The target is a response regulator receiver protein from Sinorhizobium.

Target sequence: MTKIVLVDDDDHVRESLENLLESAGFEFRSYSTGEDLLREEGWRECHCLVLDVRMPGITGLEVQSELSERHGVPPVIFLSAQTDPDTIDTALAAGASAFLSKPFDDDELLAVLEHVSSGKD

Starting nanobody, numbered sequentially along the chain: QVQLQESGGGLVQAGGSLRLSCAASGRTSNIQYMAWFRQTPGKEREFVAAINFDTDKLLYADSVKGRLTISRGNAKNTVSLQMNVLKPDDTAVYYCAATVRGRTYLWTYWGQGTQVTVSS

Modelled complex:
Amino acid sequence: MTKIVLVDDDDHVRESLENLLESAGFEFRSYSTGEDLLREEGWRECHCLVLDVRMPGITGLEVQSELSERHGVPPVIFLSAQTDPDTIDTALAAGASAFLSKPFDDDELLAVLEHVSSGKD
Amino acid sequence: QVQLQESGGGLVQAGGSLRLSCAASGRTSNIQYMAWFRQTPGKEREFVAAINFDTDKLLYADSVKGRLTISRGNAKNTVSLQMNVLKPDDTAVYYCAATVRGRTYLWTYWGQGTQVTVSS
Repeated sequence: MTKIVLVDDDDHVRESLENLLESAGFEFRSYSTGEDLLREEGWRECHCLVLDVRMPGITGLEVQSELSERHGVPPVIFLSAQTDPDTIDTALAAGASAFLSKPFDDDELLAVLEHVSSGKD
Repeated sequence: QVQLQESGGGLVQAGGSLRLSCAASGRTSNIQYMAWFRQTPGKEREFVAAINFDTDKLLYADSVKGRLTISRGNAKNTVSLQMNVLKPDDTAVYYCAATVRGRTYLWTYWGQGTQVTVSS
């Protein structure tokens, strides 16, 4: 069963993601902060990590940077309301598997999750 | 739609150099990024370098600083990876990847990979 971990500080975005993942049959766990994800090592044992780029405290890009020297890190997908070229370049150069803008289209996000997760048992 | 073919892999002594090439064919006009990734057995695929074809900006992973250089190749729709001062830790399968322009930025296209082996 494909397990998704997501981090977004916006309660409405997080709830929408949870509802989408549940309806699509994914197992998931969510965090409201990057610090909680890192403290609990929540990224372990999942097929894909979905990160908000901008969050209070540690940002999604900083979470990815913290994970970059770890082993067993799943593919990272960023969701971002900020879509300037420098942000996209930075996310991709940090090794992200995908970058999507918020608000996201449900079908596009599911397609990306299927693609990114399919080869990562 | 887009096919990627890597070449230039092989066996090289530590401290040596190697130049990889990736040629894109098919519907290449919509490619926005081309990149190099690498993977060692038992580890996750690792980003190495990319070029943004719209801006010519070069992007590098911190781990390769100064030793590996991405550039446009001599032929159209080709990128190269110049690899200098190679270390055994650089041993990996190197993959070319590409993204196309759109609302979602995803590494959709991948080559078959080319083996680089660095002997001590």

Every structure and binding effect described here is computed, not measured.

The first mutant of the binder is Y33→D + T104→D. In CDR1, Y33 hydrogen-bonds to target D89 and rests on target L92; in CDR3, T104 lies against target L100. If both mutations are made, the binder is predicted to bind far worse, so the starting design remains the incumbent. No reliable bound structure emerges. Carboxylates probably fit poorly beside an aspartate and a leucine, though their effects cannot be separated.

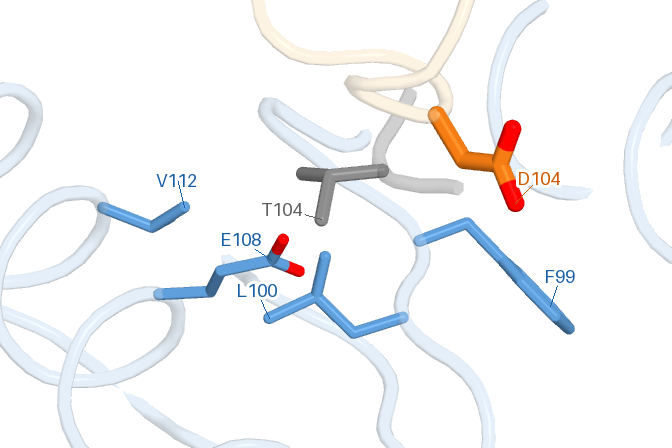
T104→D, with the old side chain in gray, the new in orange, and target F99, L100, E108 and V112 in blue. Only one of the repeated predictions is pictured each time, with dashes for its possible hydrogen bonds; the discussion ignores those that don't recur across predictions.

T104→V alone changes the same neighbor of target L100. The predicted verdict is inconsequential. Valine keeps that contact and also reaches target E108 and V112, which suggests that the threonine hydroxyl is dispensable in this background.

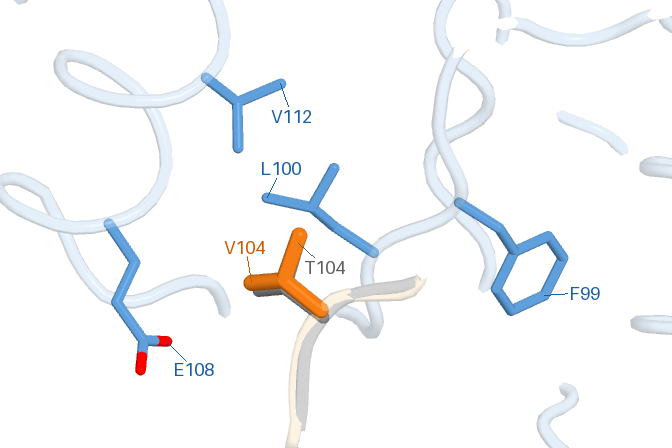
T104→V beside target F99, L100, E108 and V112.

L59→F + L106→V replaces a CDR2 leucine touching target D89 and A93 and a CDR3 leucine touching target A98, V112 and H115. In this model, the pair appears to leave binding no better or worse. Both new residues keep the same partners, so these sites seem to tolerate some variation in nonpolar shape.

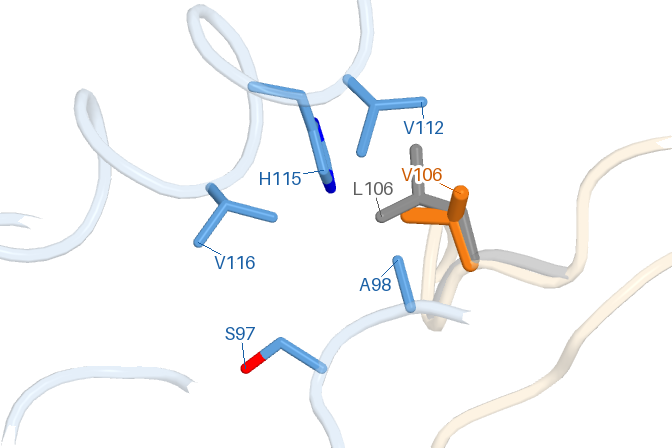
L106→V near target A98, V112 and H115.

L106→W + W107→N alters that CDR3 leucine and its neighbor, which covers target L92 and S97 and hydrogen-bonds to the backbone of target A96. If these mutations are made, binding is expected to be far worse. The binder shifts: W106 moves to target I88, A91, A98 and F99, while N107 meets target H115. A tryptophan one position earlier apparently cannot reproduce the original fit.

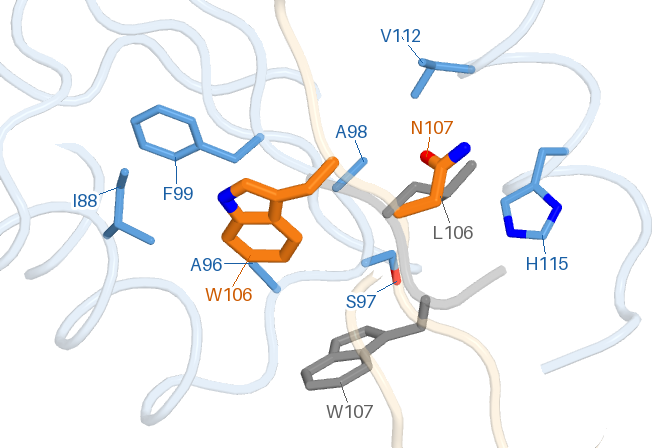
L106→W + W107→N among target I88, A96, S97, A98, F99 and H115.

Y105→K + L106→Y changes the same leucine and a tyrosine that lies on target I88 and F99, pairing with the latter backbone to backbone. The computed verdict is strongly detrimental. The binder cannot be placed with confidence; a charge on a nonpolar patch, crowding at position 106, or both may be responsible.

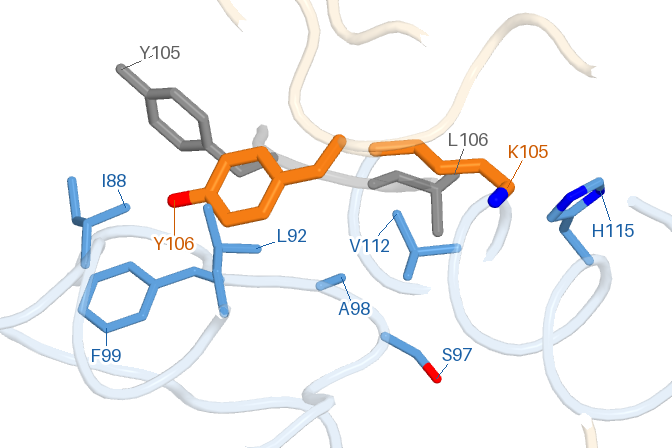
Y105→K + L106→Y near target I88, A98, F99, V112 and H115.

Y33→D + L59→P changes two neighbors of target D89, which also touch target L92 and A93 respectively. In this model, the pair appears to leave the binder far worse at binding. No dependable complex is found. Aspartate may repel target D89, and proline may distort the binder's backbone.

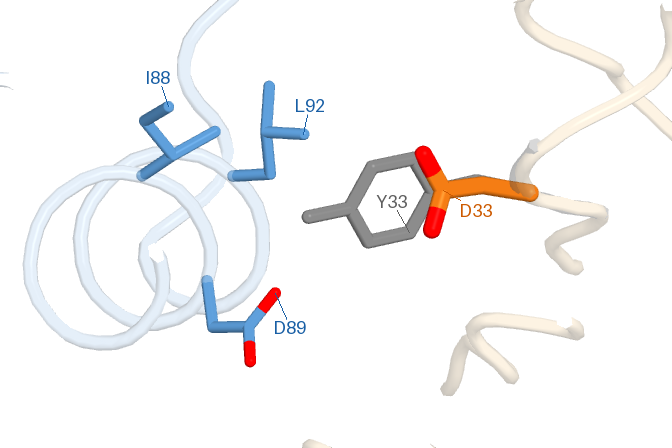
Y33→D laid onto the incumbent's pose, with target I88, D89 and L92.

L59→A + R103→N shortens the leucine on target D89 and A93 and a CDR3 arginine that grazes target F99 and S101. If both are made, predicted binding is far worse. A59 only brushes target A93, and N103 makes only glancing contacts. Lost packing at position 59 would fit the earlier tolerance of phenylalanine, but removing a positive charge near an acidic surface may also matter.

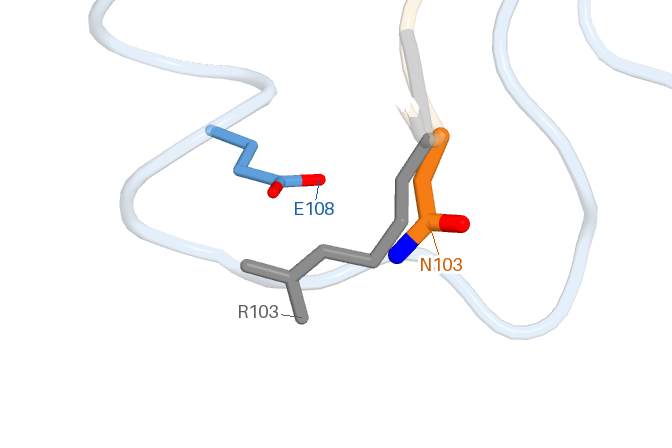
R103→N near target E108.

Y33→R + L59→H again replaces the two residues over target D89, L92 and A93. The modelled verdict is detrimental. R33 forms a salt bridge with target D89 and touches target I88 and L92, and H59 keeps the leucine's partners, but binder L106 loses target H115. The ion pair may not repay the cost of shielding more polar groups from water.

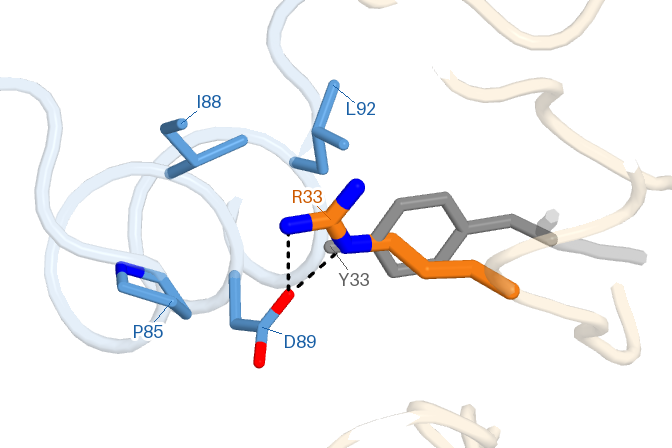
Y33→R beside target P85, I88, D89 and L92.

Y33→T + Y105→I exchanges the tyrosine on target D89 and L92 and the one on target I88 and F99 for branched residues. In this model, binding appears worse. T33 makes no lasting contact, while I105 keeps target I88 and the backbone hydrogen bond but no longer rests on target F99. The shorter side chains probably lack the necessary reach.

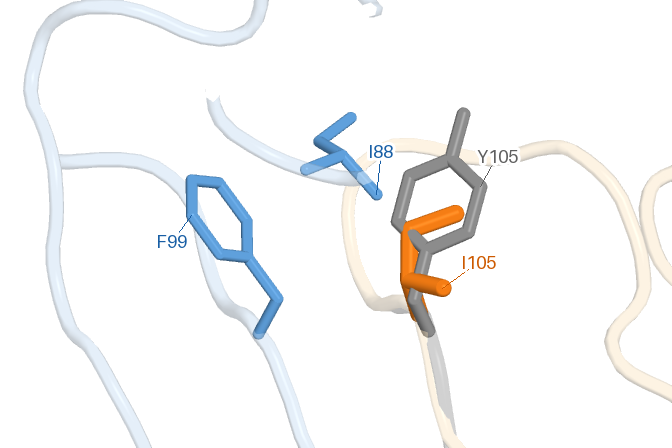
Y105→I beside target I88 and F99.

D54→E lengthens a CDR2 residue that has no persistent target contact. If it is made, the binder is predicted to bind about equally well. Glutamate also stays clear of the target and preserves the charge, which likely explains the indifference.

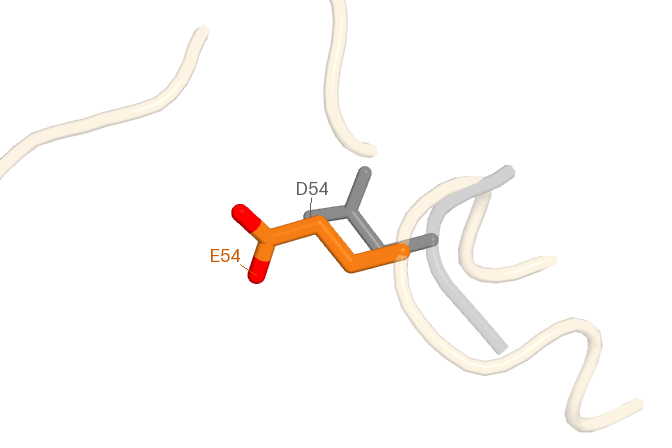
D54→E, with no target residue close enough to be drawn.

N52→D + Y105→F alters a CDR2 hydrogen-bond partner of target D89 and the ring on target I88 and F99. The predicted verdict is detrimental. D52 puts a negative charge next to target D89, a plausible source of repulsion. F105 keeps the backbone bond but loses its packing against target F99, so either mutation may contribute.

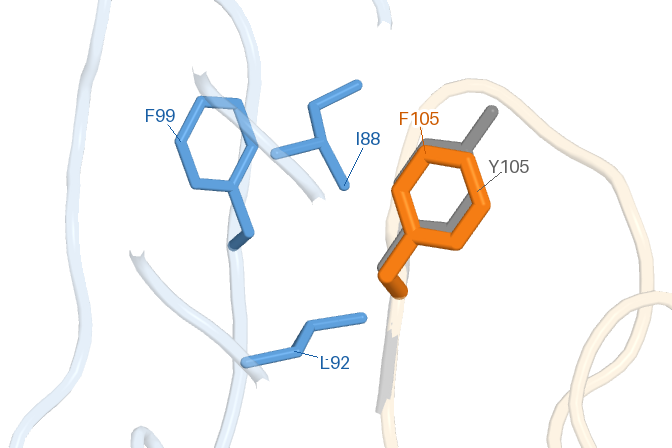
Y105→F beside target I88, L92 and F99.

L106→F + W107→F replaces the leucine on target A98, V112 and H115 and the tryptophan on target L92, A96 and S97. In this model, the pair appears to leave binding far worse. The binder is displaced: F106 spreads toward target I88 and L92, F107 retains only target L92, and binder Y105 leaves target I88 and F99 for H115. The new contacts of F106 seem a poor substitute for the loop's original alignment.

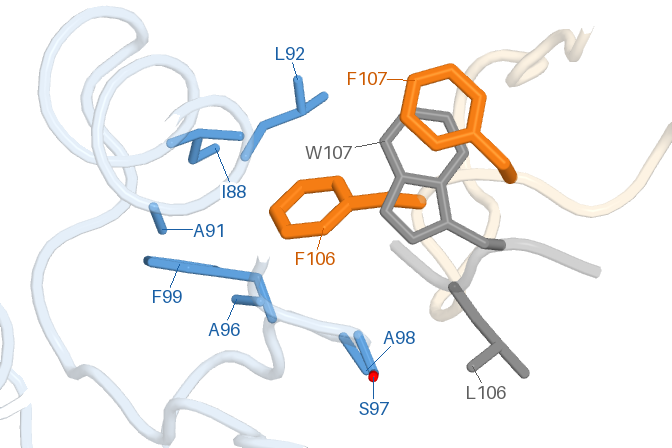
L106→F + W107→F among target I88, L92, A96, S97, A98 and F99.

W107→Q changes only the tryptophan on target L92, A96 and S97. If it is made, the binder is expected to bind far worse. No convincing docking results. Glutamine can donate a hydrogen bond, as indole does, but presumably lacks the broad, rigid surface needed here.

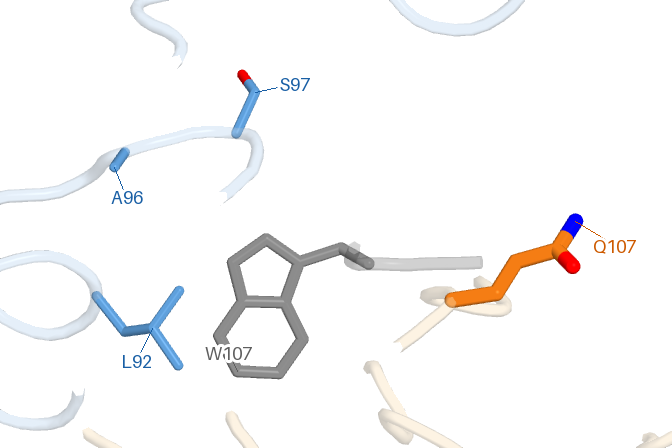
W107→Q laid onto the incumbent's pose, with target L92, A96 and S97.

Y105→S removes the ring lying on target I88 and F99. The computed verdict is strongly detrimental, and the binder's placement becomes uncertain. Serine could still pair through its backbone, so the large side chain probably helps hold this segment against the target.

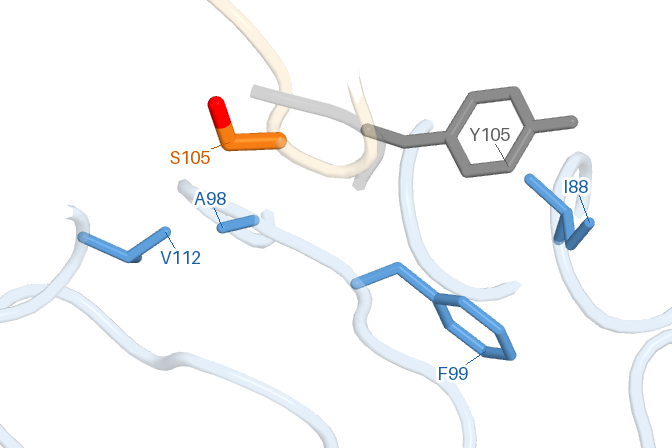
Y105→S laid onto the incumbent's pose, with target I88, A98, F99 and V112.

F53→W + T108→L changes a CDR2 and a CDR3 residue, neither in steady contact with the target. In this model, the pair appears to leave the binder better at binding, and this mutant becomes the incumbent. W53 still has no stable partner, and L108 just grazes target H115. Elsewhere, binder R45 gains a salt bridge to target D121, binder K57 and Y105 settle against target D89 and L92 respectively, and binder N52 loses its hydrogen bond. The benefit may be indirect and cannot be assigned to either mutation.

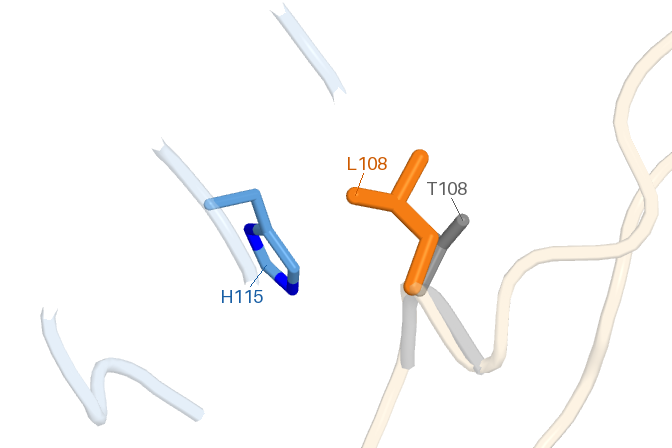
T108→L near target H115.

T55→D, added to W53 and L108, changes another CDR2 residue without a lasting contact. If it is made, binding is predicted to improve, and it joins the incumbent. D55 has no steady partner either. Binder T104 gains a backbone hydrogen bond with target F99, while the new packing of binder K57 and Y105 lapses, as does a hydrogen bond from binder R103 to the backbone of target P103. These contacts do not clearly explain the gain.

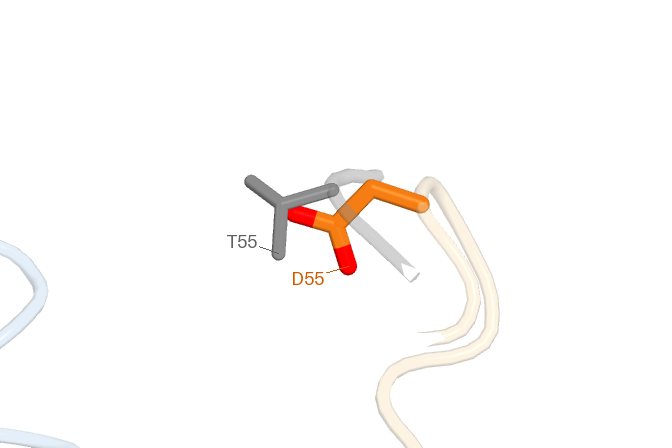
T55→D, with no target residue near enough to be drawn.

Y33→F removes the hydroxyl that bonds to target D89 from the ring resting on target L92. The modelled verdict is inconsequential, and the incumbent keeps tyrosine. F33 still covers target L92, and binder K57 packs against target D89 again. The ring appears to matter more than its hydrogen bond.

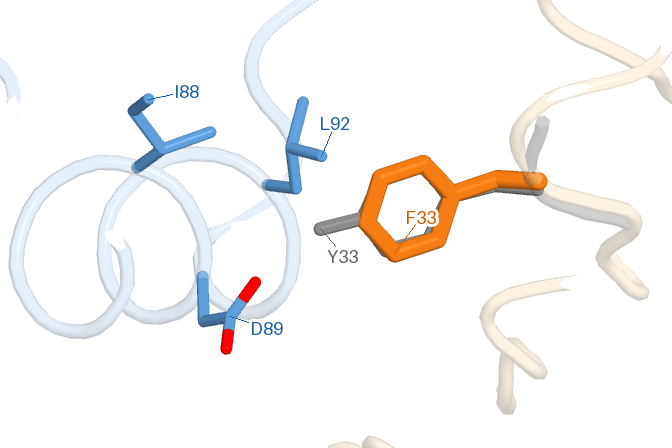
Y33→F beside target I88, D89 and L92.

Y33→F + T104→V combines that mutation with one at the threonine, which now touches target L100, E108 and V112 and pairs with the backbone of target F99. In this model, the combination appears to leave binding worse. F33 again lacks the bond to target D89. V104 loses target V112 and its backbone bond to target F99, which binder Y105 takes up. Each mutation was neutral alone, but T104→V was tested in the starting design, so either small costs add up or threonine matters more in the incumbent.

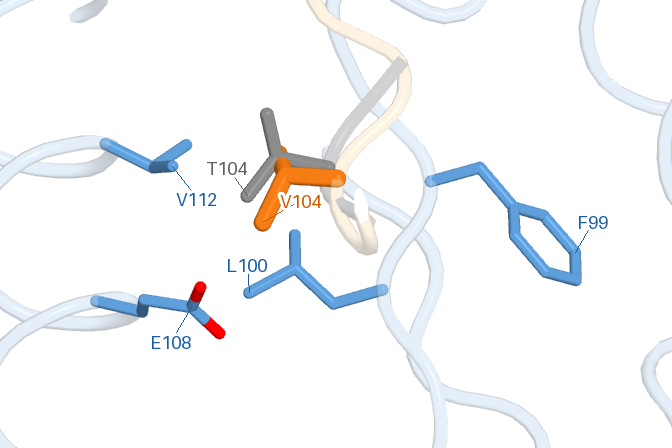
T104→V near target F99, L100, E108 and V112.

The best design overall carries F53→W + T55→D + T108→L. It is predicted to bind far better than the start, with a confidently modelled interface.

Final sequence: QVQLQESGGGLVQAGGSLRLSCAASGRTSNIQYMAWFRQTPGKEREFVAAINWDDDKLLYADSVKGRLTISRGNAKNTVSLQMNVLKPDDTAVYYCAATVRGRTYLWLYWGQGTQVTVSS

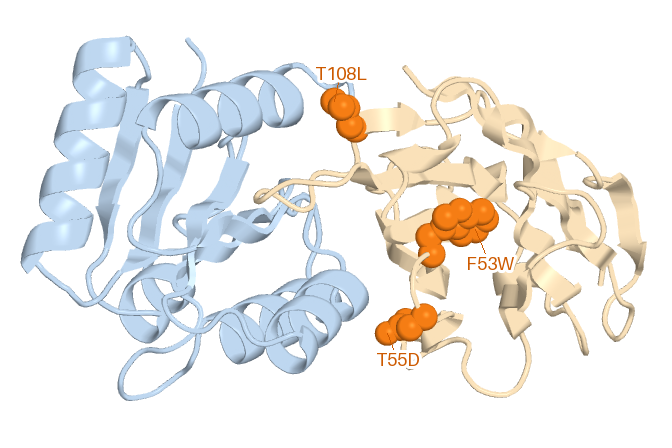
The whole final complex, with the target in pale blue, the binder in pale orange, and side chains that differ from the start as orange spheres.

Against this target, the predictions favor a CDR3 that pairs with the backbone around target S97 and F99 and covers the nonpolar surface on either side. They favor tryptophan at binder position 107, bonding to the backbone of target A96, and tyrosine at 105, over target I88 and F99. Position 106 suits a modest aliphatic residue facing target A98, V112 and H115. Threonine is the safer choice at 104, and arginine at 103 supplies a salt bridge to target E108 in the final model.

Along the target helix bearing D86, D89, L92 and A93, the favored binder has an aromatic ring at 33 and a substantial nonpolar residue at 59, and it retains F47 for packing and K57 for salt bridges to both aspartates. The predictions disfavor small or polar replacements at 105 and 107, as well as combinations that put an acid beside target D89, a ring at 106, or alanine or proline at 59. The predicted gains come from peripheral positions, 53 and 108 together and then 55, with the central side chains preserved.